# Reshaping a helical minibinder against a Streptomyces acyl carrier protein

The target is an acyl carrier protein from Streptomyces, a member of the family that shuttles growing acyl chains between biosynthetic enzymes.

Target sequence: MPGPRPRTAAGGRHLPRLRPGTPARLAGPPHTPGSAVDWIVGFIAELLDVSPEQIDPATELGLLGVDSATTLVICAKARDELGVPLRPKEVFDHFTADALAGHLAARLRAGV

Starting minibinder, 67 residues: SEDEKAKKFFEKFIKDFEKFVERFEKRNGEGTKKLVERVIKEFQEIIEALENSGSPEALKAFFDWFQ

Here is the predicted structure of the unmutated complex.
């Protein structure tokens, strides 16, 4: 059964006037390891339903509860928000928040 | 064997995936909801296709994609 897909109702908000010379800036991509760590830690904390303070960036993500299913969601997030098509292997090869952040930052610099 | 490793990985993946879905359904976060729902649907379809096919080659391809 095909449902309706309203194109405009999802956006709800409009700007009274948009300046044509100013590019729209979405939530900034994590181009530096520091901002990439914040991005990763925040998302993993959300997925695991814990506070970001409970995520030690040096702890193996498997010990924090990141499994294969969680890894798939991390990959989807990077693809959708950052344009980085991560494979699960890339997450497992860099399996701490620190290591993954460094990898993401490097991929973002190369992928431009 | 490589076929046995791929099968065991798939069986474990199914269990981990089911636990993830259950945890997520109890959550109230809006920011990632569309993304997670899409991932859940996509991989439910992949799991069903792999179970129905029974193909050792398909299971190995799925396993290798994770490596």
């Amino acid at each position: 059964m095909p449902g309706p897909r309203p194109r405009t109702a999802a956006g709800g908000r409009h700007l009274p006037r948009l300046r044509p010379g100013t590019p729209a800036r979405l939530a900034g991509p994590p181009h530096t390891p520091g901002s990439a760590v914040d991005w990763i830690v925040g998302f993993i904390a959300e997925l695991l339903d814990v506070s970001p303070e409970q995520i030690d960036p040096a702890t193996e993500l498997g010990l924090l509860g990141v499994d294969s299913a969680t890894t798939l969601v991390i990959c989807a997030k990077a693809r959708d928000e950052l344009g980085v098509p991560l494979r699960p292997k890339e997450v497992f090869d860099h399996f701490t928040a620190d290591a993954l952040a460094g990898h993401l930052a490097a991929r973002l610099r190369a992928g431009v | 064997s490589e076929d046995e490793k791929a099968k065991k990985f798939f069986e474990k993946f199914i269990k981990d995936f089911e636990k993830f879905v259950e945890r997520f359904e109890k959550r109230n976060g809006e920011g990632t909801k569309k993304l997670v729902e899409r991932v859940i649907k996509e991989f439910q379809e992949i799991i069903e296709a792999l179970e129905n096919s029974g193909s050792p080659e398909a299971l190995k391809a799925f396993f290798d994609w994770f490596q």

The site is mostly helical, with a hydrophobic center around target Ala69, Leu72 and Val73 and a rim carrying charged Glu46, Lys77 and Asp80. The starting binder covers it with Phe13 and Phe20 from helix 1, Leu35, Val39 and Phe43 from helix 2, and Trp65 and Phe66 from helix 3.

All structures and outcomes here are model predictions, and none comes from an experiment. Each design makes swaps in the best binder so far, called the reference, and is compared with it.

## Glutamate 42 to aspartate, aspartate 64 to glutamate

Predicted binding is about the same, and the starting design remains the reference. Binder position 42, in helix 2, loses a marginal contact with target Arg79, while position 64, in helix 3, loses a backbone hydrogen bond to target Arg87. Both swaps preserve charge, and neither contact appears to matter much.

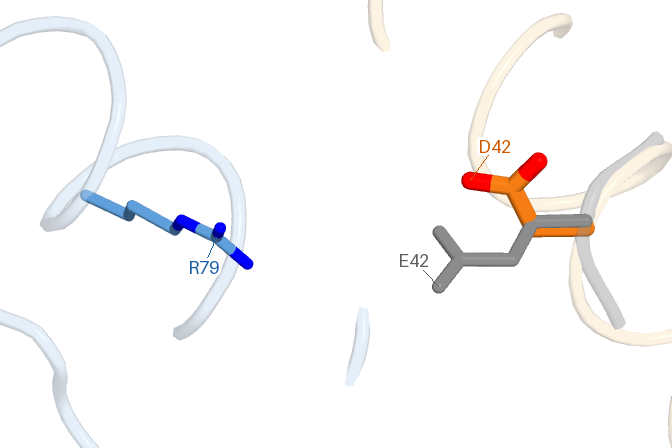
Glutamate 42 to aspartate beside target Arg79, with the old side chain gray, the new one orange and target residues blue. The close-ups each come from a single predicted structure, whose polar contacts are dashed; only those that persist from model to model count as bonds in the text.

## Arginine 38 to lysine, phenylalanine 43 to proline

This design is predicted to bind far worse and is dropped. In the reference's helix 2, Arg38 forms a salt bridge with target Asp80, and Phe43 rests against target Leu72. The variant cannot be placed reliably on the target. Proline often disrupts helices, which makes it a suspect, though neither swap is tested alone.

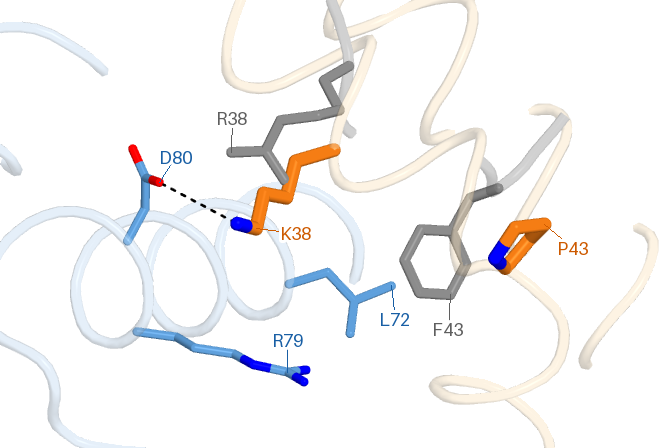
Arginine 38 to lysine and phenylalanine 43 to proline, with target Leu72, Arg79 and Asp80.

## Threonine 32 to asparagine

The binder is predicted to bind better, and this design becomes the reference. In the loop after binder helix 1, Thr32 lies against target Phe43 and Glu46. Asparagine keeps the Phe43 contact and hydrogen bonds to target Glu46 and Lys77. Its amide both donates and accepts hydrogen bonds, which probably suits this oppositely charged pair.

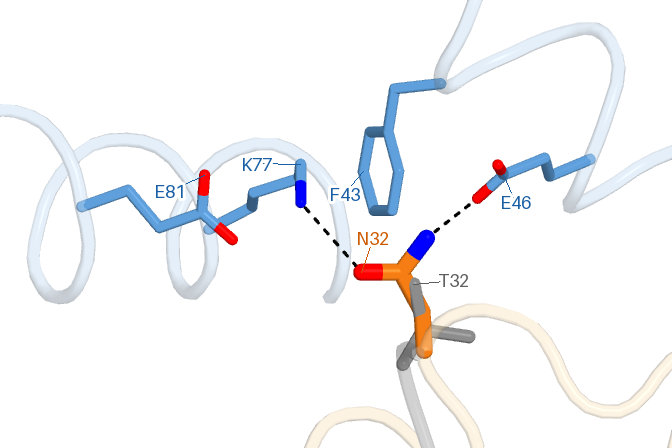
Threonine 32 to asparagine among target Phe43, Glu46, Lys77 and Glu81.

## Phenylalanine 9 to leucine, arginine 27 to leucine

Far worse binding is predicted, so neither swap stays. Binder position 9, in helix 1, loses its light touch on target Ser68. In the loop, Arg27's hydrogen bond to the backbone of target Glu46 gives way to leucine lying against target Asp49. These modest contact changes do not clearly explain so large a loss.

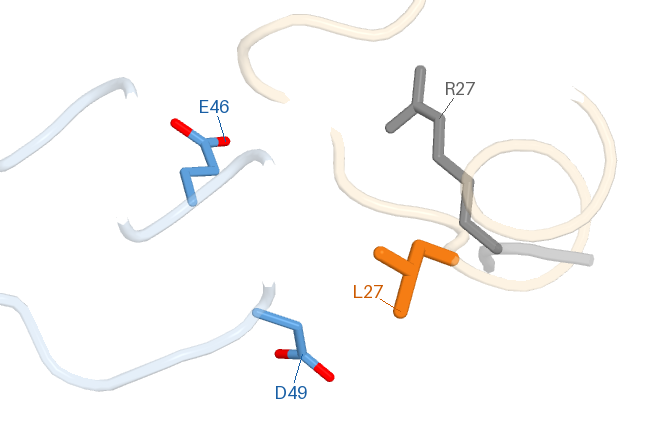
Arginine 27 to leucine near target Glu46 and Asp49.

## Phenylalanine 20 to glutamate, phenylalanine 43 to asparagine

The resulting design is predicted to bind far worse and is discarded. In the reference, Phe20 covers target Ala69, Thr70 and Val73, and Phe43 meets target Leu72. No dependable arrangement emerges for the variant. Burying a charge on this largely nonpolar patch is probably costly, although the asparagine may contribute too.

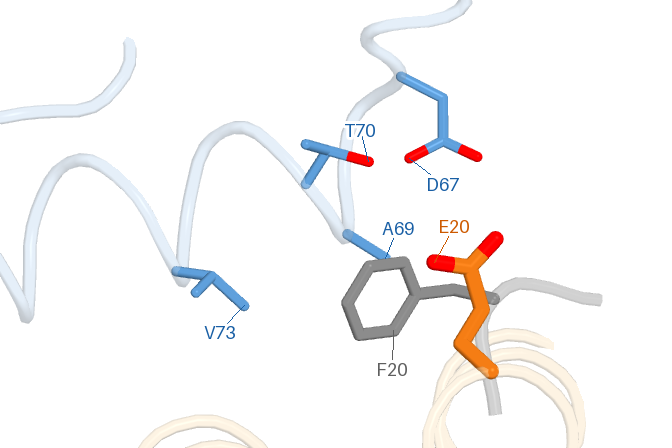
Phenylalanine 20 to glutamate, with target Asp67, Ala69, Thr70 and Val73.

## Phenylalanine 20 to methionine, phenylalanine 43 to alanine

Predicted binding hardly moves, and the reference stands. Binder Met20 still covers target Ala69 and Val73 but not Thr70, while Ala43 falls short of target Leu72. Binder Phe66 also loses contact with target Lys89 and Phe92. The pair suggests that another hydrophobic side chain can serve at position 20 and that position 43 needs no ring.

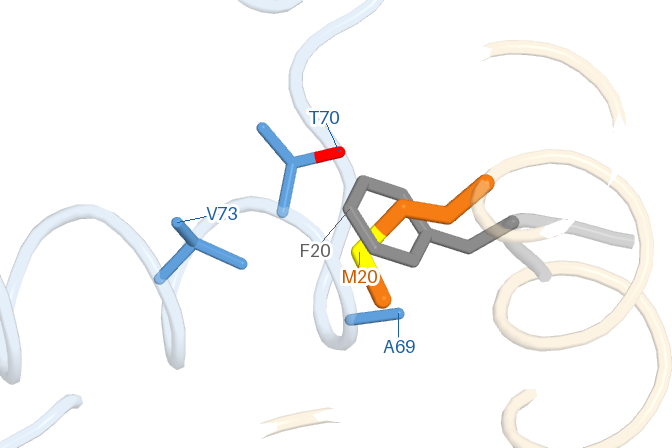
Phenylalanine 20 to methionine beside target Ala69, Thr70 and Val73.

## Valine 36 to isoleucine, phenylalanine 43 to glutamine

This design is predicted to bind better, and both helix 2 swaps carry forward. Binder Val36 only grazes target Leu47 and Val73, whereas the larger isoleucine settles against Leu47. Gln43 keeps the contact with target Leu72.

Elsewhere, binder Phe13, Arg23 and Arg27 gain contacts with target Ala69, Leu48 and Asp49, respectively. Binder Val39 leaves target Leu72, and Phe66 leaves target Lys89 and Phe92. A closer fit around Leu47 and Leu48 may outweigh those losses, but the credit belongs to the pair.

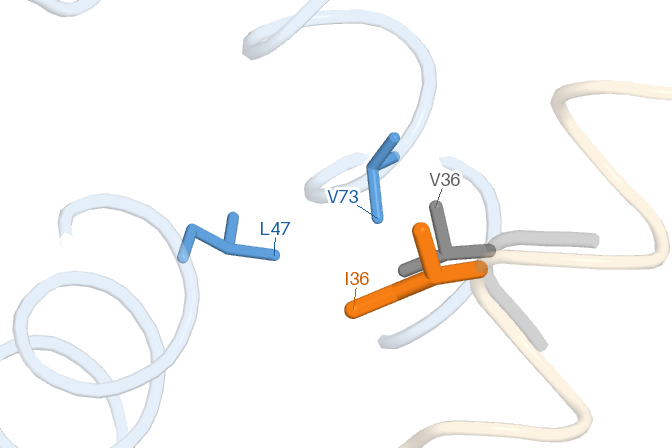
Valine 36 to isoleucine near target Leu47 and Val73.

## Arginine 27 to asparagine, asparagine 32 to glutamate

The prediction is for far worse binding, and both loop swaps are dropped. Binder position 27 still meets target Asp49. Glu32 forms a salt bridge with target Lys77 but brings negative charge close to target Glu46 and Glu81, and repulsion may dominate. Binder Arg23 also parts from target Leu48, and Asn28 loses a backbone hydrogen bond to target Asp49.

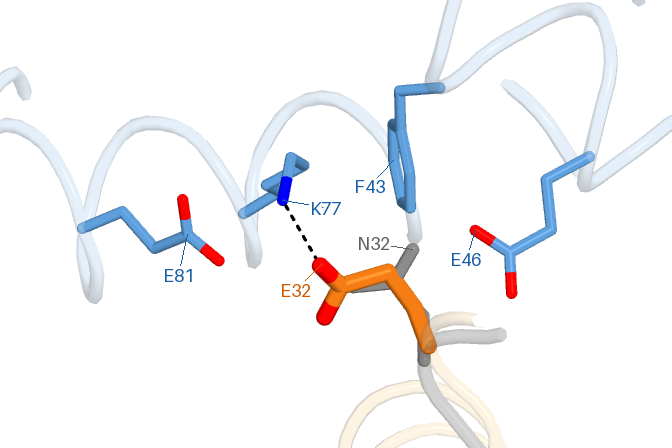
Asparagine 32 to glutamate among target Phe43, Glu46, Lys77 and Glu81.

## Arginine 38 to phenylalanine, phenylalanine 66 to leucine

With these swaps the binder is predicted to bind far worse, so the reference holds. Binder Arg38 pairs with target Asp80, and Phe66 spans target Ser68, Leu72 and Pro88. The variant's placement is uncertain. Losing the salt bridge, the broad ring at position 66, or both could be responsible.

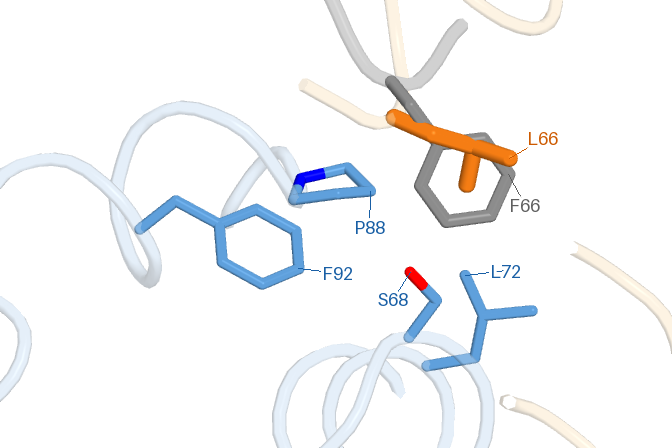
Phenylalanine 66 to leucine, overlaid on the reference's pose, with target Ser68, Leu72, Pro88 and Phe92.

## Arginine 23 to serine

This design is predicted to bind worse, and arginine stays. From binder helix 1, the long Arg23 reaches target Leu48, while serine makes no lasting contact. Binder Phe13 and Phe20 also lose some packing. New hydrogen bonds from the binder loop to target Glu46 and Leu47 apparently fail to compensate.

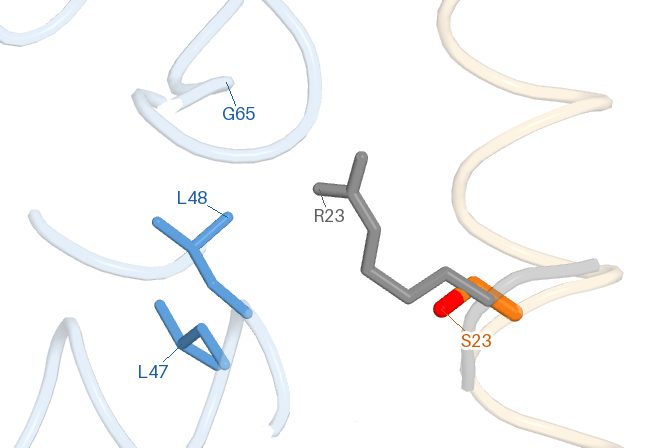
Arginine 23 to serine near target Leu47, Leu48 and Gly65.

## Phenylalanine 13 to asparagine

Binding is predicted to be far worse, and the swap is rejected. Binder Phe13 lies across target Ser68, Ala69 and Leu72, but asparagine only brushes Ser68. Binder Arg23 and Ile36 also lose target Leu48 and Leu47, respectively. Asparagine is probably too small to fill this space.

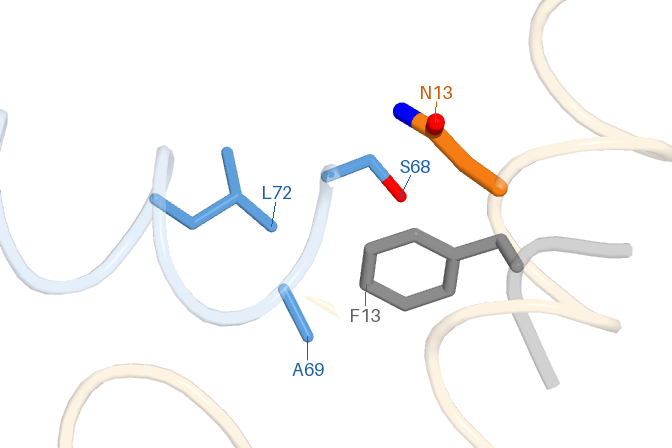
Phenylalanine 13 to asparagine beside target Ser68, Ala69 and Leu72.

## Tryptophan 65 to alanine, phenylalanine 66 to leucine

The design is predicted to bind far worse and is set aside. Both helix 3 rings contact target Leu72 and Pro88 in the reference, and without them no reliable complex is predicted. Both designs containing Leu66 fare badly, which points toward Phe66, although each includes another swap.

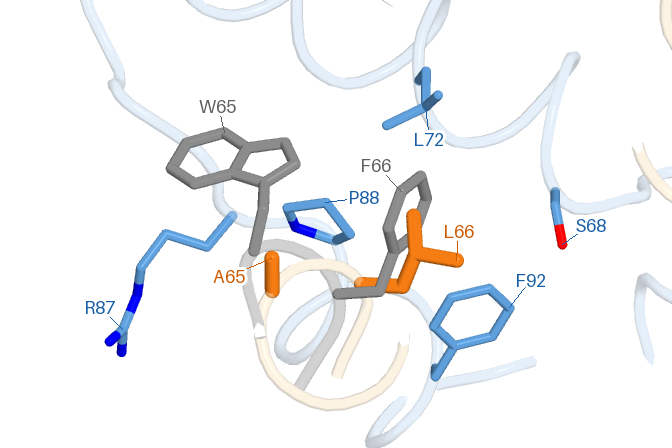
Tryptophan 65 to alanine and phenylalanine 66 to leucine, with target Ser68, Leu72, Arg87, Pro88 and Phe92.

## Alanine 49 to glutamate, tryptophan 65 to glutamine

Better binding is predicted, and both swaps enter the reference. Binder position 49, in helix 2, has no persistent target contact before or after. Position 65 trades packing against target Leu72 and Pro88 for a hydrogen bond between its backbone and that of target Lys89. Binder Phe66 regains target Phe92, and Val39 regains target Leu72. Removing the bulky tryptophan may let the binder's end settle, though an indirect effect of Glu49 remains possible.

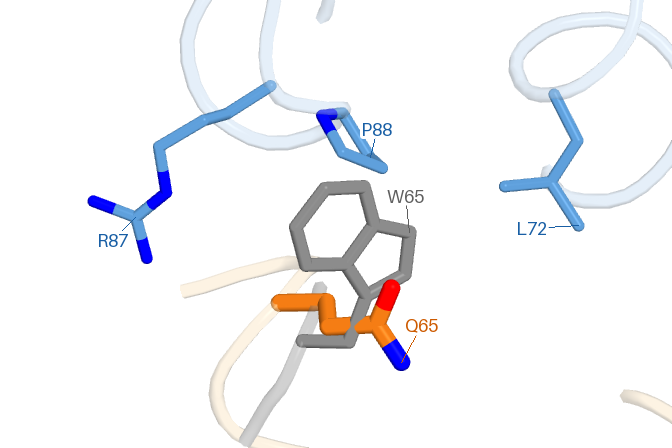
Tryptophan 65 to glutamine near target Leu72, Arg87 and Pro88.

## Phenylalanine 13 to histidine, aspartate 16 to asparagine

This design is predicted to bind better and takes over as the reference. Binder His13 gives up target Ala69 and Leu72 but keeps a ring against target Ser68 and adds a hydrogen bond to it. One turn along helix 1, Asn16 stays against target Asp67 without aspartate's like charge, and also hydrogen bonds to Ser68. Binder Phe20 shifts from target Thr70 to Leu47. Reduced repulsion and better polar pairing may both help, but their shares cannot be separated.

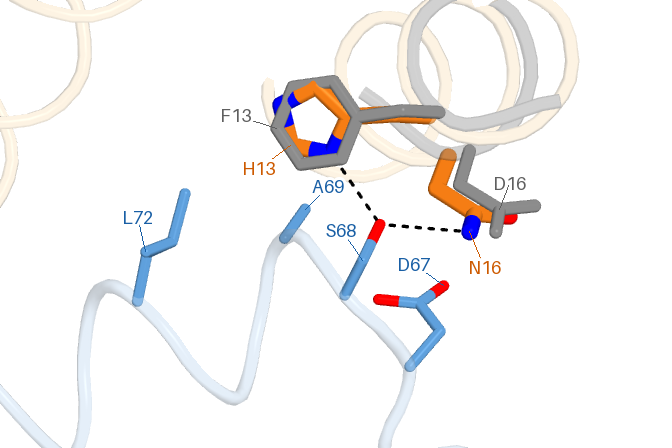
Phenylalanine 13 to histidine and aspartate 16 to asparagine, with target Asp67, Ser68, Ala69 and Leu72.

## Asparagine 16 to lysine, glycine 31 to arginine

Predicted binding worsens, and neither swap is kept. Binder Lys16 touches target Asp67 but lacks the hydrogen bond to Ser68. In the binder loop, where Gly31 only skims target Glu46, Arg31 forms a salt bridge with it, but Arg27 loses its own. Packing against target Leu47 and Leu48 also declines. The added charge seems merely to relocate a salt bridge.

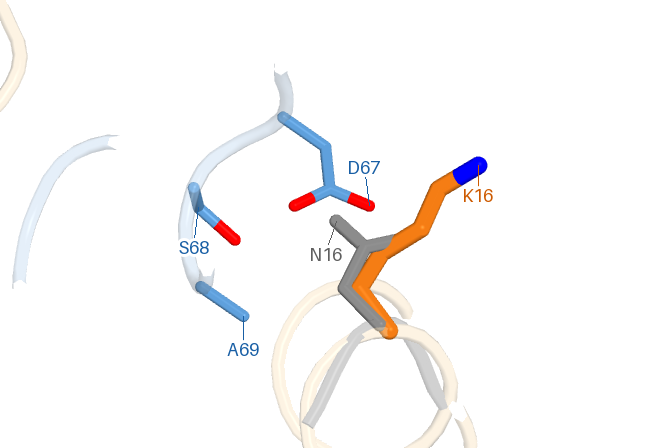
Asparagine 16 to lysine beside target Asp67, Ser68 and Ala69.

## Asparagine 32 to methionine, glutamine 65 to lysine

The binder is predicted to bind worse, leaving the reference unchanged. Binder Met32 lies against target Phe43, Glu46 and Leu47 without asparagine's hydrogen bonds to Glu46 and Lys77, and binder Arg27 loses its salt bridge. Lys65 preserves the backbone bond to target Lys89, so position 32 is the likelier cause.

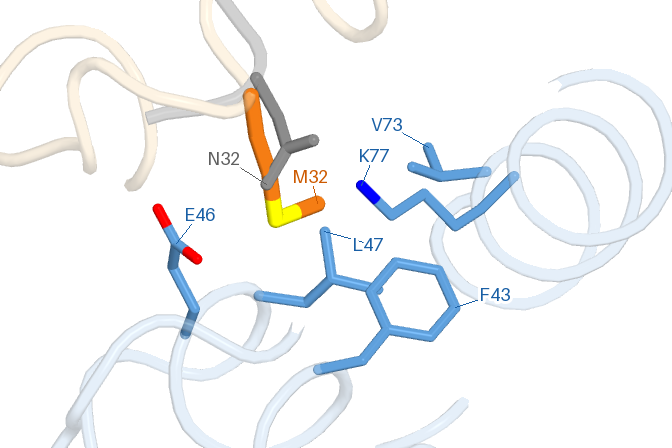
Asparagine 32 to methionine among target Phe43, Glu46, Leu47, Val73 and Lys77.

## Arginine 27 to histidine

This design is predicted to bind about as well as the reference, which keeps arginine. The binder loop exchanges a salt bridge with target Glu46 for contact with target Asp49, suggesting that this bridge is replaceable.

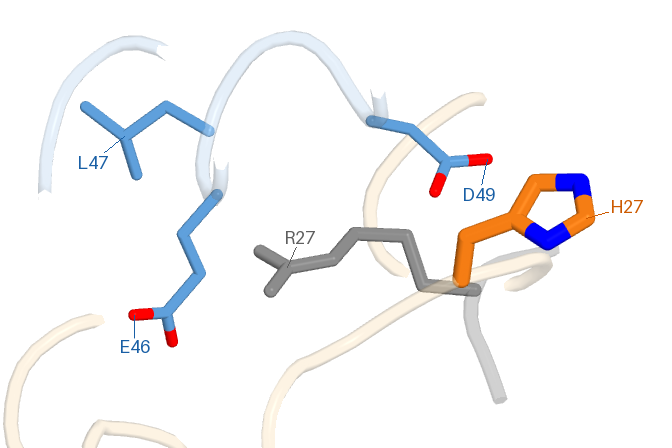
Arginine 27 to histidine near target Glu46, Leu47 and Asp49.

## The final design and what the target wants

The best design carries His13, Asn16, Asn32, Ile36, Gln43, Glu49 and Gln65. It is predicted to bind far better than the start, with a confidently modelled interface.

Final sequence: SEDEKAKKFFEKHIKNFEKFVERFEKRNGEGNKKLIERVIKEQQEIIEELENSGSPEALKAFFDQFQ

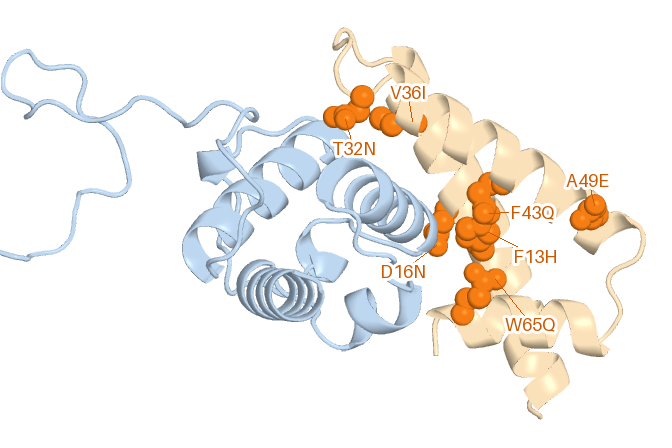
The final complex, with the target pale blue, the binder pale orange and side chains that differ from the start as orange spheres.

The predictions favor hydrophobic cover over the center of the site. Binder position 20 suits phenylalanine, or apparently methionine, over target Ala69 and Val73, and Phe66 spans target Leu72, Pro88 and Phe92. Binder Leu35 and Val39 add packing but are never varied. Position 23 favors a long side chain that reaches target Leu48.

Around that center, the predictions favor neutral hydrogen bonding partners: binder Asn32 between target Glu46 and Lys77, and the His13 ring together with Asn16 at target Ser68. Binder Arg38 supplies a salt bridge to target Asp80, though its value is never isolated. Glutamine can replace the aromatic residues at binder positions 43 and 65.

The clearest things to avoid are short polar side chains at binder positions 13 and 23. Paired swaps also argue against glutamate at 20 or 32, methionine at 32, lysine at 16, proline within helix 2 and loss of the ring at 66.